# Shaping a Minibinder for Gluconokinase

A surface that mixes nonpolar, hydroxyl and acidic groups poses a problem of compensation: a binder must cover the nonpolar patches while replacing the hydrogen bonds of any water it displaces. Here that surface belonged to gluconokinase from the Terrabacteria group, and the partner was a 69-residue minibinder. All structures and outcomes below were computed, and none was checked by experiment.

Target sequence: MTDHDVLPPVLVMGVSGSGKSTIGQALADALAEQGQPSTFVDADDLHPGANKEKMRQGTPLTDEDRWPWLDACAARIAEVQASGHRCVMANSALKRAYRDRLRSAAPDLVIAFLDGSHDLIAERQAHRHHEYMPSSLLDSQFATLERPQPDETVVAVSIEGSVDDTVATITSALAVTSG

Starting binder: GLRIRLFTRDRGDYTVLFVEIEYDDDTLTVEFEVRFRDDDGRVRTARIPPLYFPGKRSRYIQVFRFRRR

Structure prediction before any mutation:
């Protein structure tokens, strides 16, 4: 139990296939082991039913579809923080405008950007699942990506190592930002 | 002003470089390259992507990992 405020929420962001959910869950676990009660939230679980139906049908979401979802994400961050837990949210959040929407409700949000090359991410998906992975999807993700900038309070971390190595690197970098 | 801190940590098969950049003045755009000699004596190079500081207090940490042999 601590007398101090809960530390800022963490947005684990990156292109599809960068490991956001796996790293996000492991990060929340690691922070908890270090004495920071933490809750992992996968933003994809917060889509309203209409969005889930569009995605099931293969219909791309518009920004208008995303705004209510991003508002729900922001509300969940605030809810977790108010409960006394540090929120760790996985969300691709590829555009600055999406991150700004989240930040409007969580102004101290820290971005943990999972920085991986196209080739690395493609290789990992092929090895892990042995599934067809259309390069056009990954190309689209990188084309959409607006890299986070310094005014967003950013820790940019290479994902070339193992999940454990990446998590340890993020926790170390988060400790520096707390100083 | 512009403050840049560099430090390294060994983490198993990797040397991890932390580049912390802080800036608290007017607008600034920077890009630069970090070169350092690691504990094995190798010169390593890491390029920081172009950063735009929009005229408010900002902090950016870029982390690189370099495989040891």
């Amino acid at each position: 139990m601590t007398d101090h405020d809960v530390l800022p929420p963490v947005l684990v962001m990156g292109v599809s296939g960068s490991g956001k959910s796996t790293i996000g869950q492991a990060l929340a676990d690691a922070l908890a082991e270090q004495g920071q009660p933490s809750t992992f939230v996968d933003a994809d679980d917060l889509h309203p039913g209409a969005n889930k139906e569009k995605m099931r049908q293969g219909t791309p979401l518009t920004d208008e579809d995303r705004w209510p979802w991003l508002d729900a994400c922001a509300a969940r961050i605030a809810e977790v923080q108010a409960s006394g837990h540090r929120c760790v949210m996985a969300n691709s959040a590829l555009k600055r405008a999406y991150r700004d929407r989240l930040r409007s409700a969580a102004p101290d949000l820290v971005i943990a950007f999972l920085d991986g090359s196209h080739d690395l991410i493609a290789e990992r998906q092929a090895h892990r699942h042995h599934e067809y992975m259309p390069s056009s999807l990954l190309d689209s993700q990188f084309a959409t990506l607006e890299r986070p900038q310094p005014d967003e309070t950013v820790v940019a971390v290479s994902i070339e190592g193992s999940v454990d190595d990446t998590v340890a690197t993020i926790t170390s970098a988060l400790a520096v930002t707390s100083g | 002003g512009l403050r840049i801190r560099l430090f390294t940590r060994d983490r198993g098969d990797y040397t991890v470089l932390f580049v912390e950049i802080e800036y608290d003045d007017d607008t600034l755009t920077v890009e630069f390259e970090v070169r350092f000699r690691d504990d094995d004596g190798r010169v390593r190079t890491a390029r920081i992507p172009p950063l735009y500081f929009p005229g408010k207090r900002s902090r950016y940490i870029q982390v690189f990992r370099f495989r040891r042999r």

The starting design could not be placed reliably on the target. Each step made substitutions in the parent, the best binder up to that point.

## Step 1: R9Q and L51F

Introducing R9Q and L51F was predicted to leave affinity about the same. Neither version settled into a credible complex, so there were no contacts to compare, and the parent stayed.

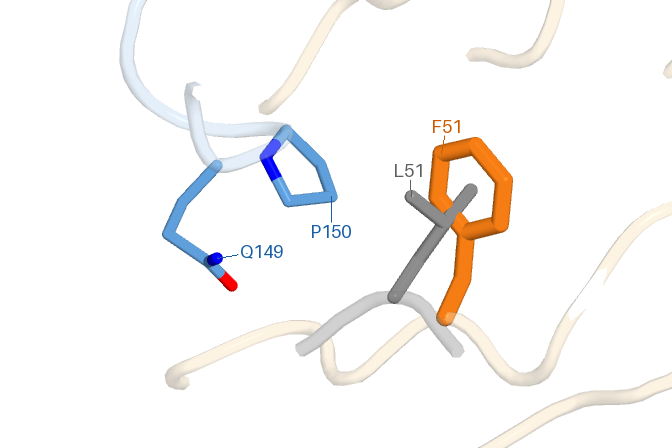
L51F near target Gln149 and Pro150, with the old side chain gray, the new one orange and target residues blue. Throughout, dashed lines are the polar contacts of just the one model drawn; the discussion ignores those that don't recur across predictions.

## Step 2: Y52R and Y60F

With Y52R and Y60F, predicted recognition improved, giving a new parent. A defined complex emerged, in which the binder's Arg52 made a backbone hydrogen bond to target Gln149. Binder Phe60 lay against target Gln149, Pro150, Val154 and Ala156. Shedding the tyrosine hydroxyl plausibly suited this largely nonpolar patch, although neither substitution was tested alone.

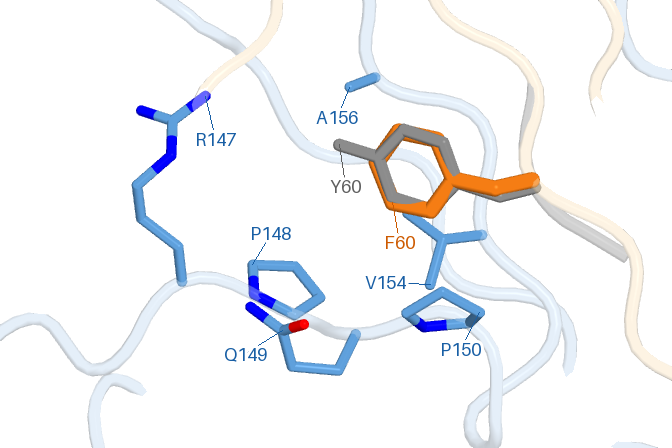
Y60F among target Gln149, Pro150, Val154 and Ala156.

## Step 3: R11H and R59K

The R11H and R59K variant was modelled as probably looser than the parent and was dropped. Binder Arg11 had hydrogen-bonded to target Ser172, and binder Arg59 to the backbone of target Val176 and Thr177. The variant had no dependable placement, perhaps because lysine could not reproduce arginine's spread of hydrogen-bond donors.

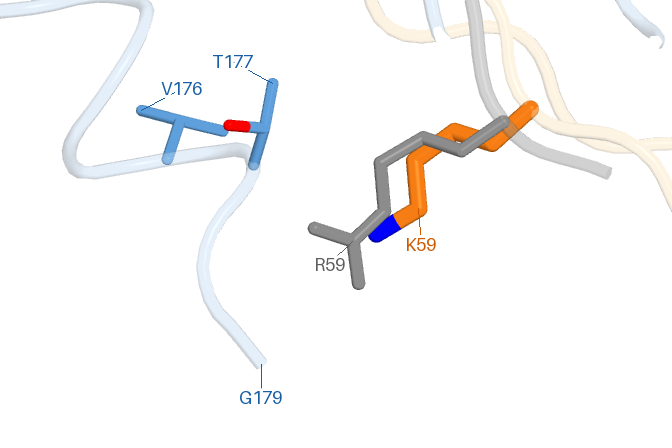
R59K beside target Val176, Thr177 and Gly179.

## Step 4: P54R and F60Q

P54R and F60Q were expected to leave the binder far less able to bind, and were discarded. The binder's loop residue Pro54 had rested on target Asp151, while its Phe60 covered the patch around target Pro150. The complex became uncertain, possibly because polar glutamine was a poor substitute for the ring.

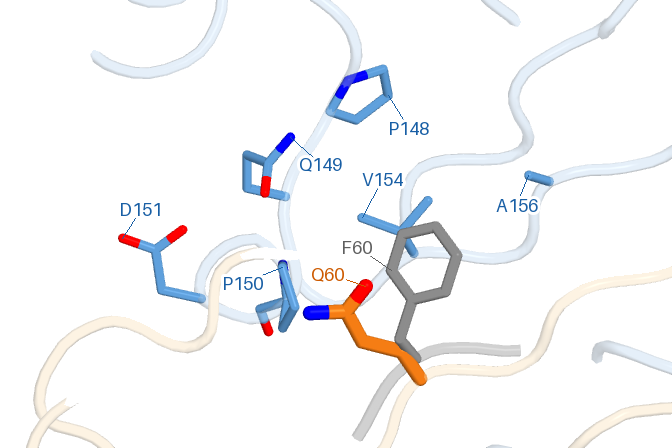
F60Q, overlaid on the parent's pose, near target Pro150, Val154 and Ala156.

## Step 5: L51Q and F60W

Introducing L51Q and F60W sharply lowered predicted affinity, so the parent remained. Binder Leu51 and Phe60 had both touched target Pro150, and without them no clear pose was found. Glutamine may have been too polar, or tryptophan too bulky.

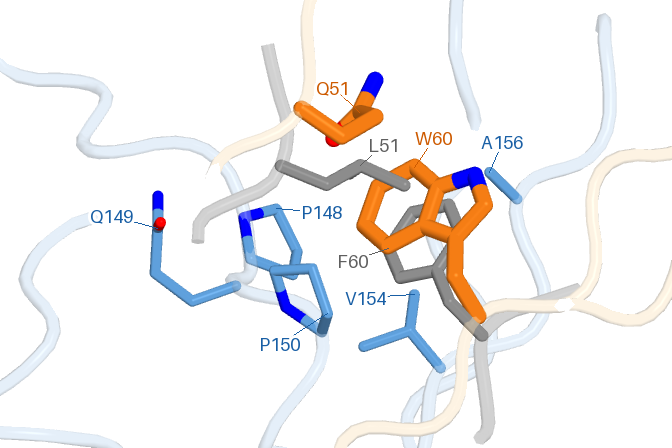
F60W and L51Q around target Gln149, Pro150 and Val154.

## Step 6: R11I, I61V and R65Q

Once R11I, I61V and R65Q were made, predicted recognition improved greatly, and all three were kept. Binder position 11 traded a hydrogen bond to target Ser172 for nonpolar contact with the helix at Ala168 and Thr169. Binder Val61 preserved backbone pairing with target Val154 and Ala156 but no longer reached Val176, which binder Phe7 now touched.

Binder Arg65 had bonded to target Thr166 and the backbone of Glu160 and Asp165. Its replacement, Gln65, bonded to target Ser158, Thr169 and the backbone of Glu160 and Gly161. An amide both donates and accepts hydrogen bonds, which may have suited this polar corner, but the three contributions could not be separated.

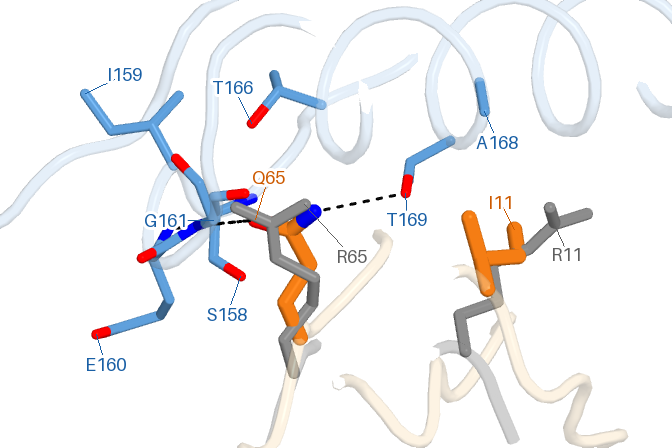
R65Q and R11I near target Ser158, Glu160, Ala168 and Thr169.

## Step 7: Y14H and Q65V

The Y14H and Q65V variant was predicted to bind more loosely and was set aside. Binder Tyr14 had bonded to the backbone of target Glu160, whereas histidine only grazed Gly161 and Asp165. Binder Val65 touched target Ser158 and Glu160 but lost the glutamine's hydrogen bonds, a plausible cost.

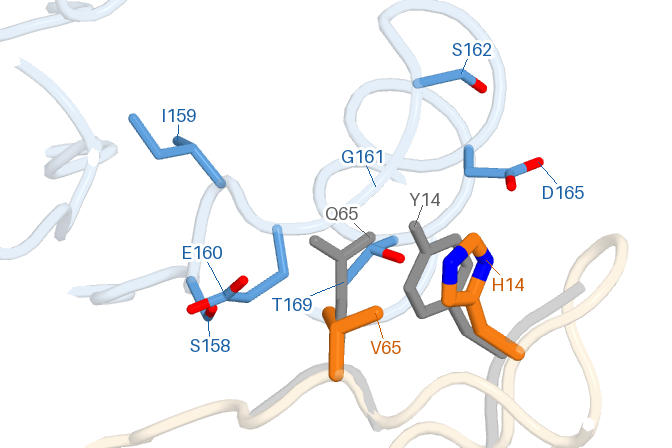
Q65V and Y14H near target Ser158, Glu160, Gly161 and Asp165.

## Step 8: F60Y and Q65R

F60Y and Q65R were computed to weaken binding greatly and were not retained. Binder Tyr60 touched the same target residues as phenylalanine, while binder Arg65 bonded to target Thr166 and the backbone of Ser158 and Glu160, losing the bonds to Gly161 and Thr169. These shifts did not readily explain so large a decline, though burying the tyrosine hydroxyl may have contributed.

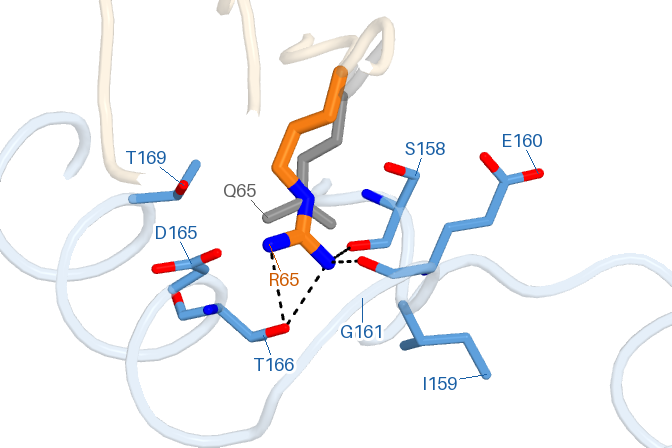
Q65R near target Ser158, Glu160, Thr166 and Thr169.

## Step 9: V63A and R67P

Introducing V63A and R67P raised predicted affinity and produced the next parent. Binder Ala63 gave up valine's contacts with target Val157 and Thr169 but kept backbone pairing with Ala156 and Ser158, adding a further bond to Ser158. A smaller side chain may have let the strands settle together. Neither residue at binder position 67 made lasting contact.

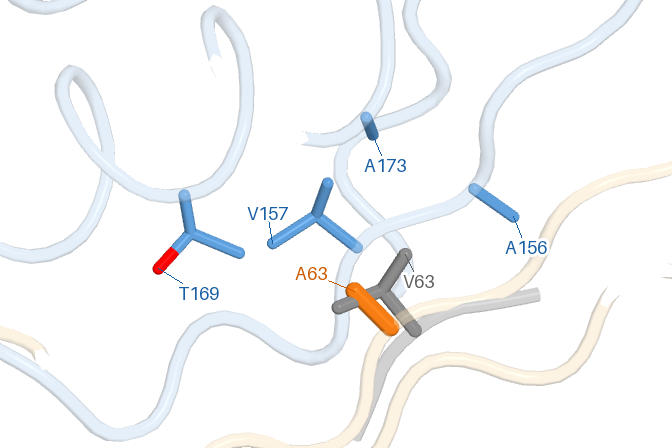
V63A facing target Ala156, Val157, Thr169 and Ala173.

## Step 10: Y14S and E20V

With Y14S and E20V, predicted recognition improved markedly, and both were adopted. Binder Ser14 only brushed target Gly161 and Asp165, losing tyrosine's bond to the Glu160 backbone. Binder Val20 met target Val176, as glutamate had, presumably without the cost of holding a charge against a nonpolar group. Binder Gln65 also shifted its bonding from the target's Glu160 backbone toward Ser158 and Thr166. Any of these changes could have contributed.

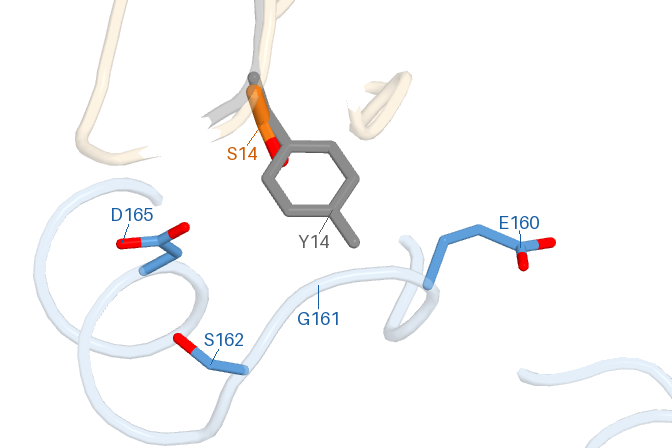
Y14S beside target Glu160, Gly161 and Asp165.

## Step 11: G1M and S58L

The G1M and S58L variant was modelled as probably indistinguishable from the parent, which stayed. Binder position 1 remained outside the interface. Binder Leu58 added target Asp151 to serine's contact with Pro150, but losses elsewhere, including binder Val61's backbone pairing with target Val154, may have offset this.

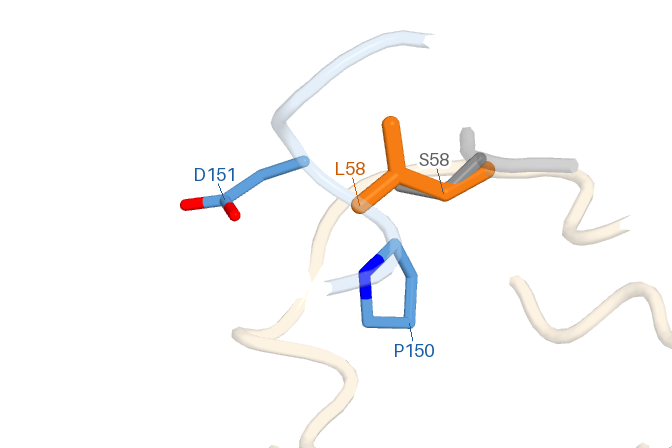
S58L next to target Pro150 and Asp151.

## Step 12: L6P and D13E

L6P and D13E were expected to leave the binder about as able to bind, and were not kept. Binder position 6 had no persistent contact either way. Binder Glu13 retained aspartate's backbone bond to target Asp165 without the close approach of like charges, suggesting that this repulsion had cost little.

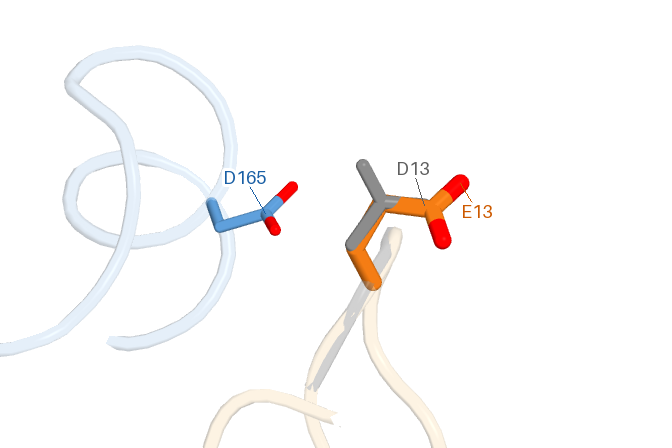
D13E beside target Asp165.

## Step 13: R37V and R47H

Introducing R37V and R47H left predicted affinity essentially unchanged, and the parent stood. Consistent with this, neither binder position engaged the target before or after.

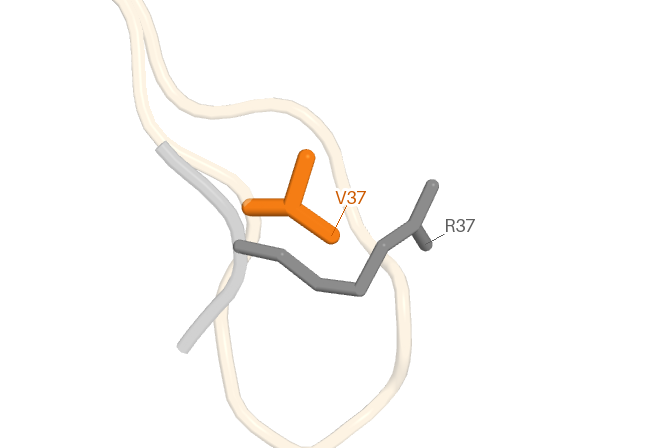
R37V, with no target residue near enough to draw.

## Step 14: D13Y and F53V

When D13Y and F53V were made, predicted recognition deteriorated, and the variant was dropped. Binder Tyr13 kept the backbone bond to target Asp165. Binder Val53, however, lost phenylalanine's contact with target Pro150, as did binder Ser58, and binder Phe60 parted from target Ala156. Loosening of this nonpolar cluster was the likelier cause.

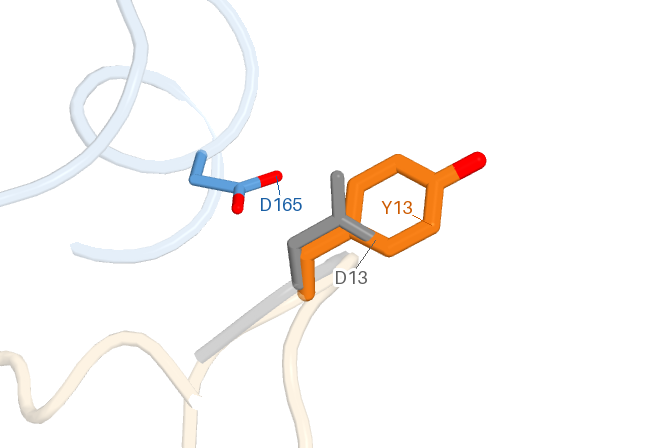
D13Y beside target Asp165.

## Step 15: R9K and V30I

The R9K and V30I variant was predicted to bind much like the parent and did not replace it. Binder Lys9 hydrogen-bonded to target Ser172, which arginine had only skimmed, while binder position 30 stayed clear of the target. The new bond may have been worth little more than a bond to water.

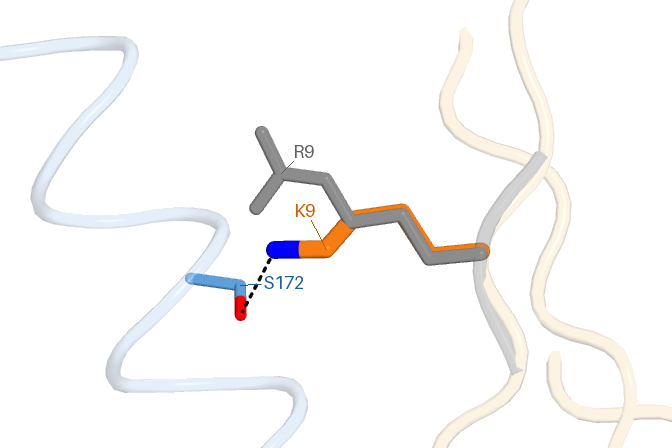
R9K next to target Ser172.

## Step 16: F18S, R59F and F60T

F18S, R59F and F60T were expected to leave the binder much less able to bind, and were rejected. Binder Ser18 lost phenylalanine's contact with target Ser172 and Ala173. Binder Phe59 touched target Thr177 but could not supply arginine's hydrogen bonds. Binder Thr60 touched target Pro150 and bonded to the Val154 backbone, yet covered less of the patch. All three losses may have mattered.

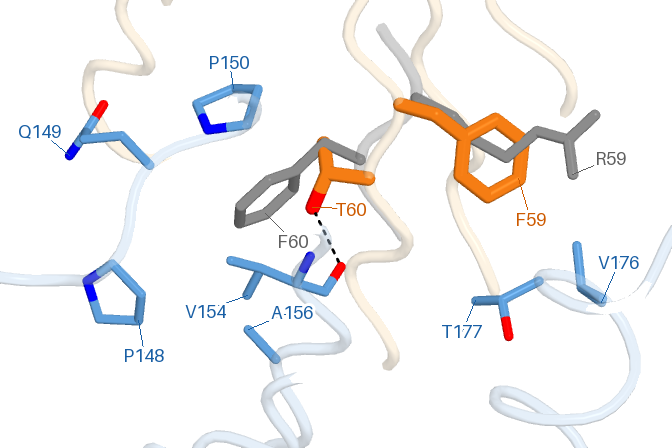
F60T and R59F near target Pro150, Val154, Val176 and Thr177.

## Step 17: V20K and A63M

Introducing V20K and A63M greatly lowered predicted affinity, so the parent was retained. Binder Lys20 scarcely reached target Val176, against which valine had rested. Binder Met63 kept its backbone pairing and added contacts with target Val155, Val157, Thr169 and Ala173, but binder Val61 lost its hold on target Val155 and Ala173. Crowding by methionine, the new charge, or both may have been responsible.

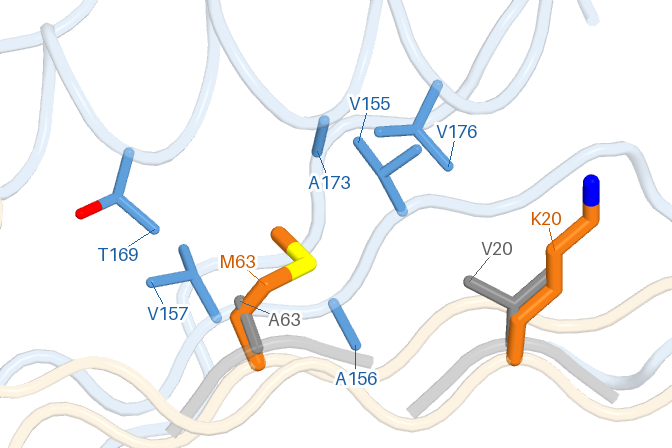
A63M and V20K near target Val155, Val157, Ala173 and Val176.

## The resulting binder

The best design was that of step 10, combining Y52R, Y60F, R11I, I61V, R65Q, V63A, R67P, Y14S and E20V. It had a confidently modelled interface and was predicted to bind far better than the starting design.

Final binder: GLRIRLFTRDIGDSTVLFVVIEYDDDTLTVEFEVRFRDDDGRVRTARIPPLRFPGKRSRFVQAFQFPRR

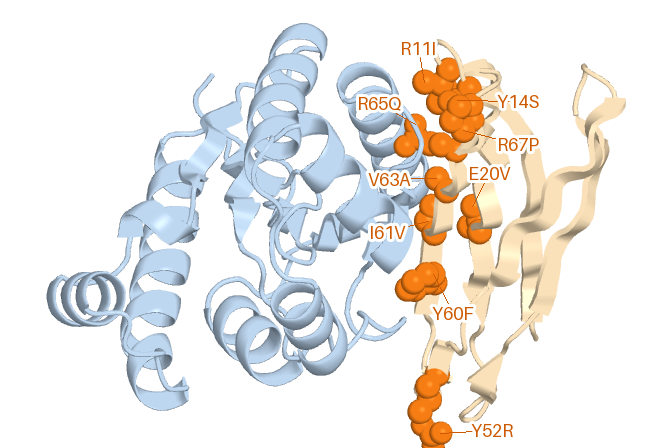
The final complex, with the target pale blue, the binder pale orange and side chains that differ from the start as orange spheres.

## What the target asks of a binder

Because substitutions came in groups, these preferences are inferences. The predictions favored a binder strand pairing with the backbone of target Val154, Ala156 and Ser158, with compact side chains at binder positions 61 and 63. They favored binder Phe60, supported by Leu51 and Phe53, around target Pro150, and nonpolar binder residues Ile11, Phe18 and Val20 along the target helix from Ala168 to Val176. Among polar contacts, they favored binder Arg59 at the backbone of target Val176 and Thr177, and binder Gln65 near target Ser158 and Thr166.

The predictions argued against variants that replaced binder Phe60, Arg59 or Gln65, shrank its interface phenylalanines, or put bulk at position 63 and charge at position 20. Extra contacts alone did not ensure better predicted binding.